# Editing a helical minibinder against Gar1

An arginine in a loop of the target met both contact helices of the starting binder, pairing with acidic side chains while others rested against it. The target was Gar1, an H/ACA RNA-protein complex protein from unclassified Candidatus Micrarchaeota, and the binder was 67 residues long. All structures and binding effects described here were computed, not measured.

Target sequence: MFCNLFFRMEFKVVRETAAGILLAPVDHDKPVKTRCPVFLRGRKVAVITETIGRVGKPLYLAKPARGGLAGKKVSTKR

Starting binder: QNFFREAIDAFTNEADAQKSPAAMRAVFRQAKKDAERIVRENGLPPSELTRMVDIMEAALEVIIAEQ

In silico complex, binder last:
Amino acid sequence: MFCNLFFRMEFKVVRETAAGILLAPVDHDKPVKTRCPVFLRGRKVAVITETIGRVGKPLYLAKPARGGLAGKKVSTKR
Amino acid sequence: QNFFREAIDAFTNEADAQKSPAAMRAVFRQAKKDAERIVRENGLPPSELTRMVDIMEAALEVIIAEQ
């Protein structure tokens, strides 16, 4: 139930880092919790592991399932 | 690794409060120095510094782009 989102939440994959991929929300949407999967073209490509910083504009770290995600847009729904 | 997370959170909040990219970069430079000191003082492996700096630099890109 950690991904109890009624709306699709979209993120831009900003960068691949040594700690995972950094995700920036496309809009100022509700916080997304850890362990929430994210998808690209219907396929699970990462799982959110950490929230970073700013209360109103959080960033997220995620563990990727594949490389080559930088610059792509991913979402919480398939 | 709570201080690692707290340091990154403090950096992103402080950088986000700046009014110019130059000021945001100055916050990053100080945060990097602080991370170097923390890693050195606690005998942490160099990979921890790399992880901290990578995250902060990526977050800085986002914060600057929002201006």
């Amino acid at each position: 139930m950690f991904c109890n989102l009624f709306f699709r939440m979209e993120f831009k994959v900003v960068r691949e880092t040594a700690a995972g991929i950094l995700l920036a929300p496309v809009d100022h949407d509700k916080p997304v919790k850890t362990r929430c999967p994210v998808f690209l073209r219907g396929r699970k490509v990462a799982v959110i592991t950490e929230t970073i910083g700013r209360v109103g504009k959080p960033l997220y770290l995620a563990k990727p399932a594949r490389g080559g995600l930088a610059g792509k847009k991913v979402s919480t729904k398939r | 690794q709570n201080f690692f997370r707290e340091a990154i959170d403090a950096f992103t909040n402080e950088a986000d409060a700046q009014k110019s990219p130059a000021a945001m970069r100055a916050v990053f430079r100080q945060a990097k120095k602080d991370a170097e000191r923390i890693v050195r003082e606690n005998g942490l492996p160099p990979s921890e510094l790399t992880r901290m700096v990578d995250i902060m630099e990526a977050a800085l890109e986002v914060i600057i782009a929002e201006q």

Each trial edited the parent sequence, meaning the best design up to that point.

## Trial 1: I to Y at position 8, D to L at position 54

With these edits, the binder's predicted hold on the target was about the same. On helix 1, I8 had rested against target I52, whereas Y8 only grazed I52 and E50. On helix 3, D54 had touched target T17 and hydrogen-bonded to the A18 backbone, while L54 leaned on target A19 instead.

Binder T12 gained a hydrogen bond to the target G53 backbone, but the losses included binder E57's salt bridge to target R15. Gains and losses may have balanced, and neither edit was kept.

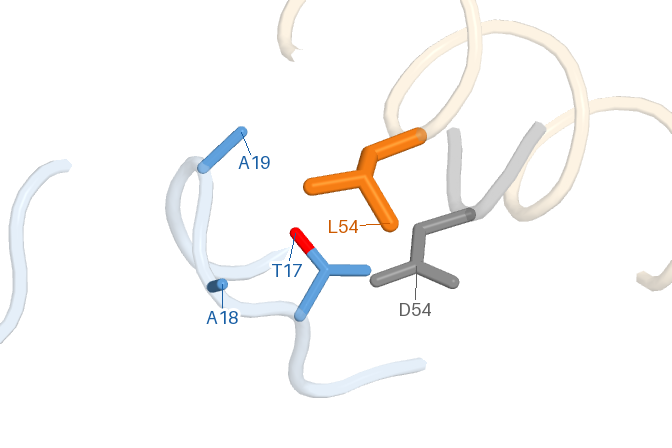
D to L at position 54, with the old side chain in gray, the new one in orange, and target T17, A18 and A19 in blue. These views use one predicted model apiece and draw its polar contacts as dashes; only those that persist from model to model count as bonds in the text.

## Trial 2: D to H at position 54

Predicted affinity for the H54 variant went down. The histidine could not be placed reliably, so no new contacts explained the drop. Its ring may have suited the target loop at T17 and A18 less well than the compact aspartate, which stayed.

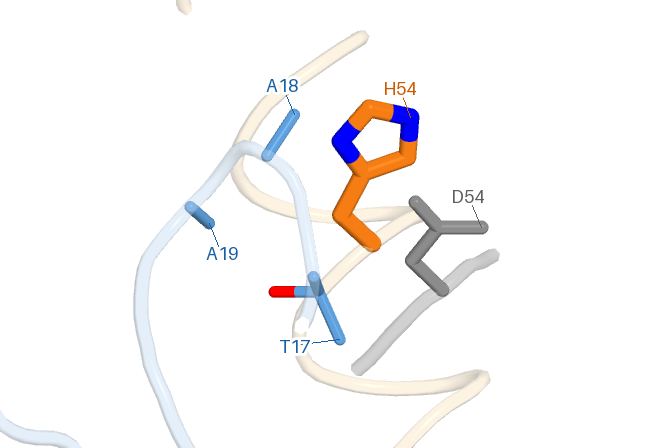
D to H at position 54, beside target T17, A18 and A19.

## Trial 3: E to V at position 66

This edit probably made a worse binder. Near the end of helix 3, E66 had formed salt bridges with target R54 and K57. Valine's placement was uncertain, but a short, uncharged side chain cannot make such pairs, which plausibly accounted for the loss. E66 was retained.

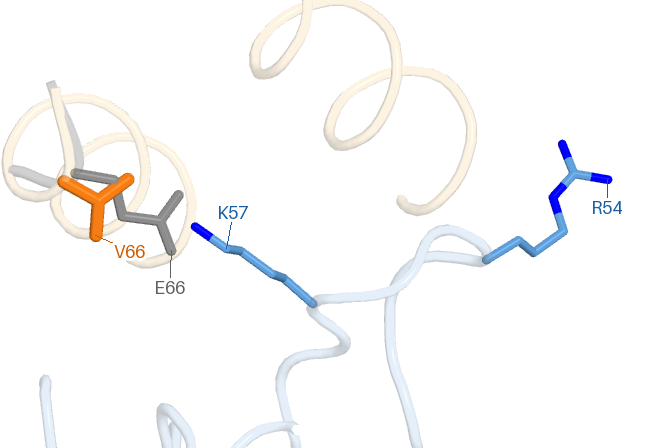
E to V at position 66, with target R54 and K57.

## Trial 4: R to K at position 5, I to L at position 63

This variant's modelled engagement with the target intensified. On helix 1, K5 kept the arginine's hydrogen bond to the target T51 backbone but gave up the bond to the T51 side chain and the salt bridge to target E50. On helix 3, L63 lay against target R54, as isoleucine had.

Binder T12 and N13 also settled against target G53, and N13 hydrogen-bonded to the target R54 backbone. A better-seated helix 1 may have outweighed the lost salt bridge, though neither edit could be credited alone. Both entered the parent sequence.

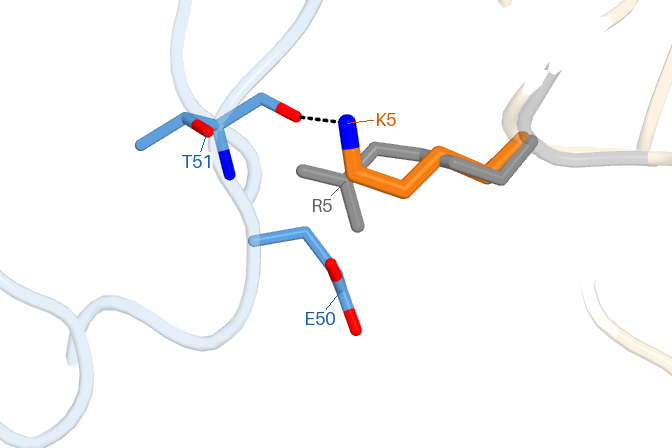
R to K at position 5, with target E50 and T51.

## Trial 5: I to F at position 8, E to V at position 57

Once these edits were introduced, the computed verdict for binding was severe impairment. Neither new residue had a dependable position. Valine removed the charge that had paired helix 3 with target R15, and phenylalanine replaced the residue resting on target I52. Because tyrosine had been tolerated at position 8 alongside another edit, ring size alone was a doubtful explanation. Both edits were dropped.

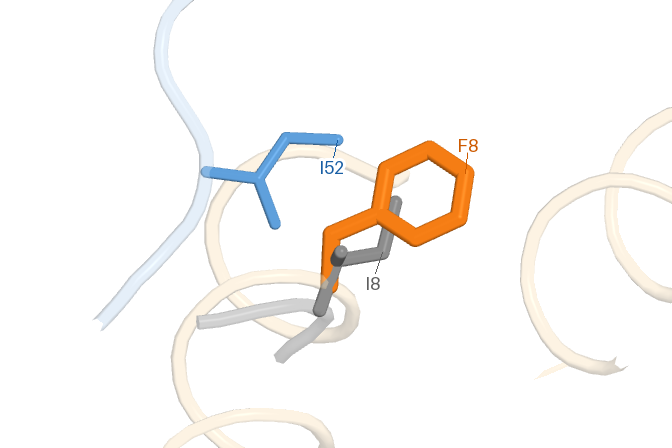
I to F at position 8, next to target I52.

## Trial 6: I to R at position 55, L to R at position 63

Against this variant, the parent sequence was predicted to be the better binder by far, and it stayed. On helix 3, I55 had contacted the nonpolar target residues A19 and L61, and L63 had lain along target R54. Neither arginine could be located with confidence. Charge in a nonpolar patch, repulsion from target R54, or both could have been responsible.

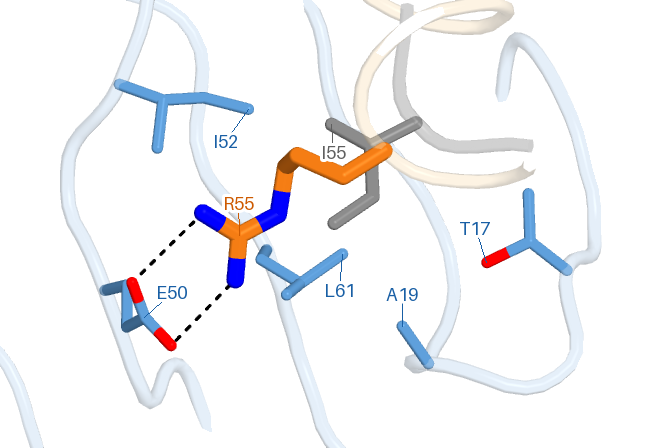
I to R at position 55, among target T17, A19, E50, I52 and L61.

## Trial 7: D to S at position 9

With serine here, the binder's predicted hold loosened. S9 preserved the hydrogen bond from helix 1 to the target G53 backbone but lacked aspartate's close fit against that glycine. Binder T12 also left G53, K5 lost its bond to target T51, and E61 left target V14. The shorter side chain seemed to support the neighboring contacts less well, and D9 remained.

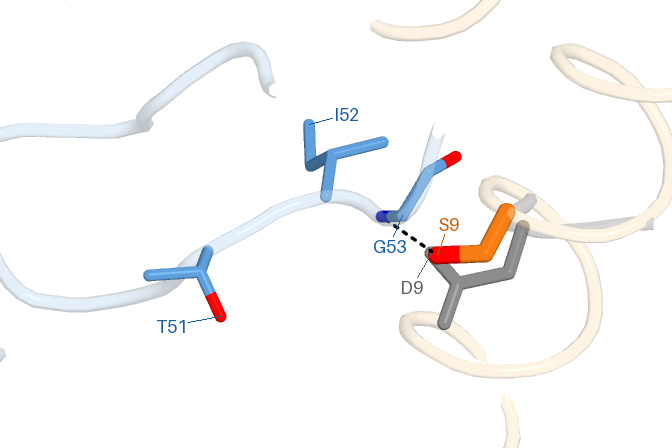
D to S at position 9, with target T51, I52 and G53.

## Trial 8: N to M at position 13, R to E at position 51

Predicted affinity for this variant fell. N13 on helix 1 had touched target G53 and bonded to the R54 backbone, whereas M13 merely brushed G53. On helix 3, E51 kept the arginine's contact with target A18 and added A19. The missing hydrogen bond was a plausible cause, but the edits were not tested separately, and neither was kept.

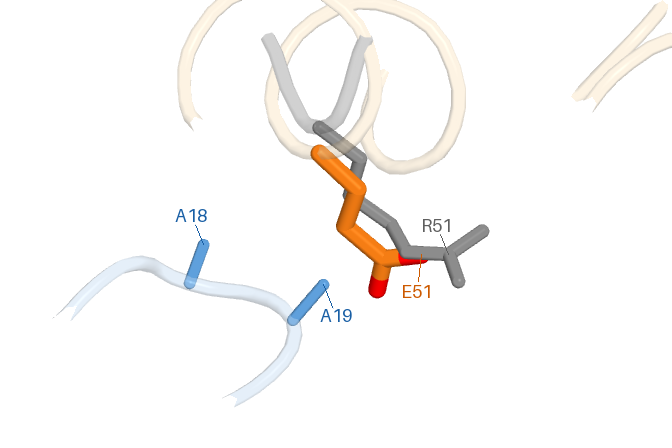
R to E at position 51, beside target A18 and A19.

## Trial 9: T to W at position 50

The prediction marked W50 as probably a worse binder. T50 on helix 3 had only skimmed target A18, and the much larger tryptophan found no lasting contact. Elsewhere, binder E57 gained packing against target R15 while E61 lost it against target V14. These small shifts did not clearly explain the result. T50 stayed.

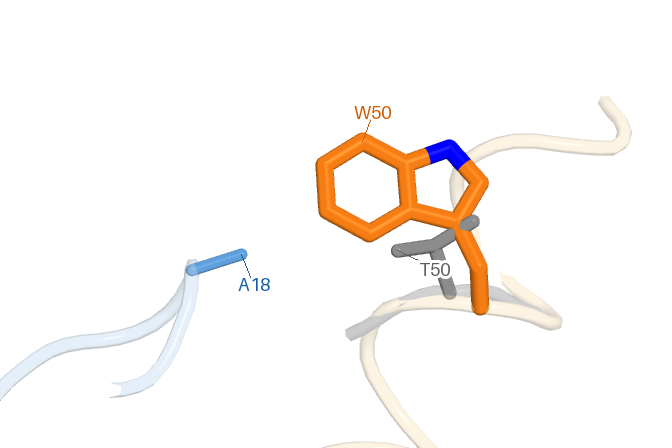
T to W at position 50, near target A18.

## Trial 10: A to L at position 58

The L58 variant's engagement with the target was predicted to fade. A58 on helix 3 had sat against target strand residues R15 and L22. Leucine kept both and reached target T17, but binder D54 lost its contact with T17 and its bond to the A18 backbone, and binder R51 left A18. The extra bulk apparently displaced its neighbors from that loop, and the edit was set aside.

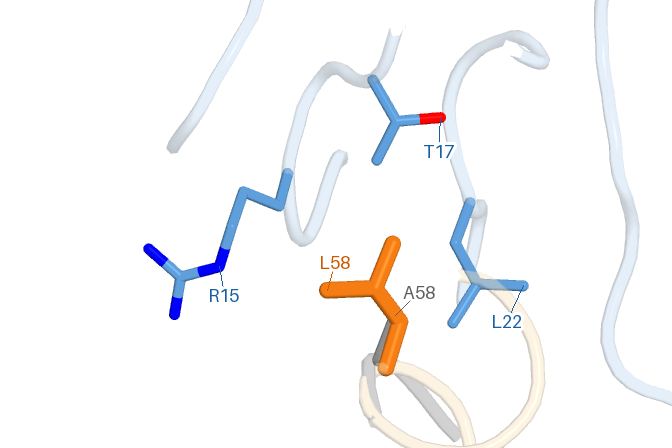
A to L at position 58, with target R15, T17 and L22.

## Trial 11: A to Y at position 59

With tyrosine introduced, the computed verdict for binding was impairment. A59 on helix 3 had scarcely reached target L22 and L59, while Y59 pressed against target I52, G53 and L59. Binder F4, D54 and I55 gained contacts too.

However, binder D9 lost its hydrogen bond and packing with target G53, and binder N13 also left that glycine. The ring seemed to win its place at helix 1's expense, so added contact was a poor guide here. A59 was retained.

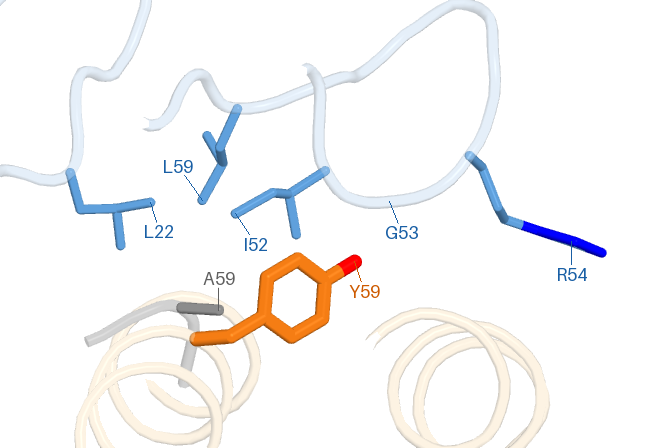
A to Y at position 59, among target L22, I52, G53, R54 and L59.

## Trial 12: D to I at position 9, A to L at position 58

After these edits, the parent sequence remained much the better predicted binder. The geometry of both new residues was uncertain. Isoleucine's side chain could not hydrogen-bond to target G53, and leucine had already been unfavorable on its own, so the pair may have unsettled both helices at once.

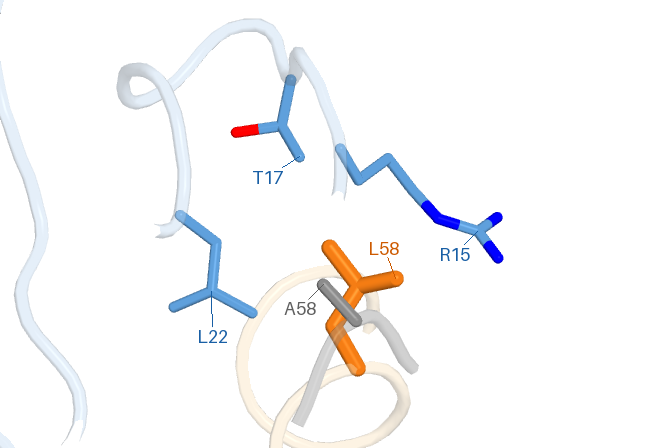
A to L at position 58, beside target R15, T17 and L22.

## Trial 13: I to T at position 55

With threonine here, the binder's predicted hold tightened. T55 kept isoleucine's contact with target L61 and released A19. Binder F4 now reached target L61 and binder D54 settled against target A18, although E61 left target V14. The smaller side chain, still branched near the backbone, may have let its neighbors sit closer. T55 joined the parent sequence.

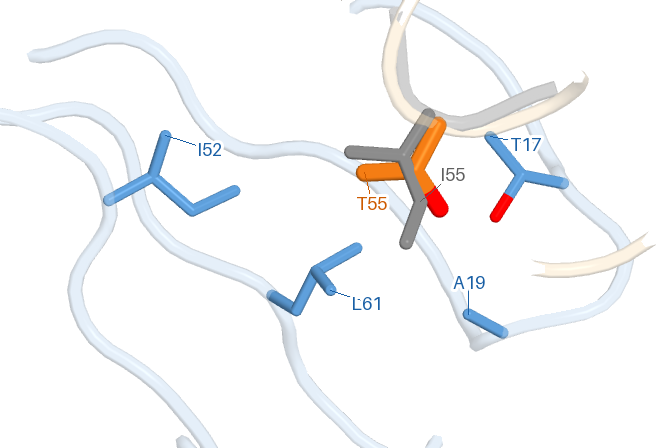
I to T at position 55, with target T17, A19, I52 and L61.

## Trial 14: A to Q at position 58

Predicted affinity for the Q58 variant dropped sharply. Glutamine kept alanine's contact with target R15 but lost L22. Binder R51 and D54 both came away from target A18, breaking D54's hydrogen bond. Nonpolar leucine had caused similar disruption, which pointed to size as the shared problem. A58 stayed.

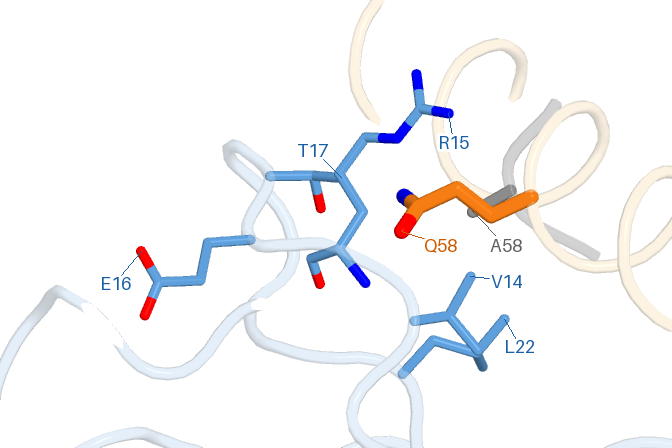
A to Q at position 58, with target V14, R15, E16, T17 and L22.

## Trial 15: K to Q at position 5, R to K at position 51

This pair was computed to give a worse binder. Q5 still hydrogen-bonded to the target T51 backbone, and K51 still touched target A18 and A19, so the contacts did not explain the decline. Removing a positive charge near target E50 was one possibility. Neither edit was carried forward.

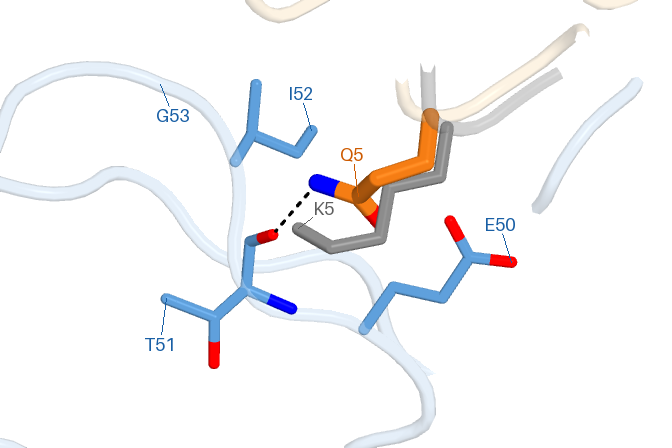
K to Q at position 5, with target E50, T51, I52 and G53.

## Trial 16: I to V at position 8

The V8 variant's modelled engagement with the target strengthened. Valine rested on target I52 just as isoleucine had, leaving no clear explanation in the contacts. Being one carbon smaller, it may have fitted more comfortably. The edit was kept.

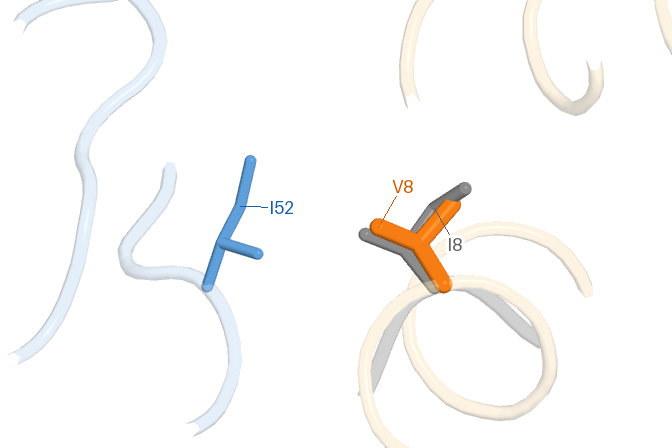
I to V at position 8, against target I52.

## The design with K5, V8, T55 and L63

The best design overall carried R to K at position 5, I to V at position 8, I to T at position 55 and I to L at position 63. It was predicted to bind far better than the starting binder, and its interface was modelled with confidence.

Final sequence: QNFFKEAVDAFTNEADAQKSPAAMRAVFRQAKKDAERIVRENGLPPSELTRMVDTMEAALEVLIAEQ

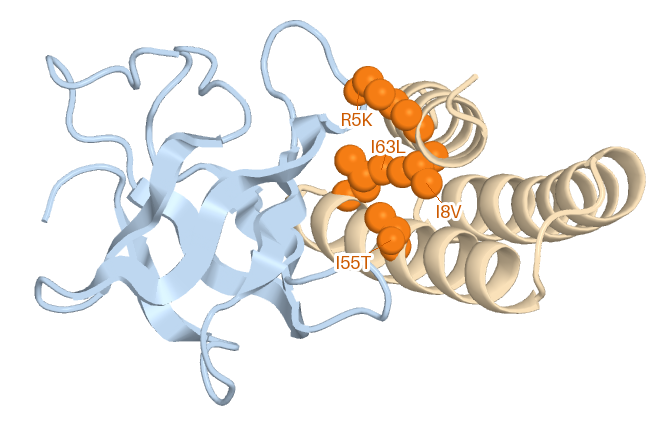
The whole final complex, with the target in pale blue, the binder in pale orange, and side chains that differ from the start as orange spheres.

## What Gar1 wanted from a binder

On helix 1, the predictions favored polar side chains able to meet the target's backbone: K5 at target T51, D9 at G53 and N13 at R54. Between them, compact V8 and T12 covered target I52, while binder F4 reached target A19 and L61.

They also favored acidic partners for the target's basic residues. Binder D16 and E66 paired with target R54, with E66 also reaching K57, and binder D54, E57 and E61 gathered around target R15. Packing on helix 3 came from small or medium side chains: T55 on target L61, A58 on target R15 and L22, V62 on target V14, A24 and L59, and L63 on target R54.

The predictions disfavored added bulk at binder positions 50, 58 and 59, serine at 9, histidine at 54, valine at 66, and arginines at 55 and 63 together. Overall, they favored modest changes that left helix 1 seated at target G53 and helix 3 at target A18.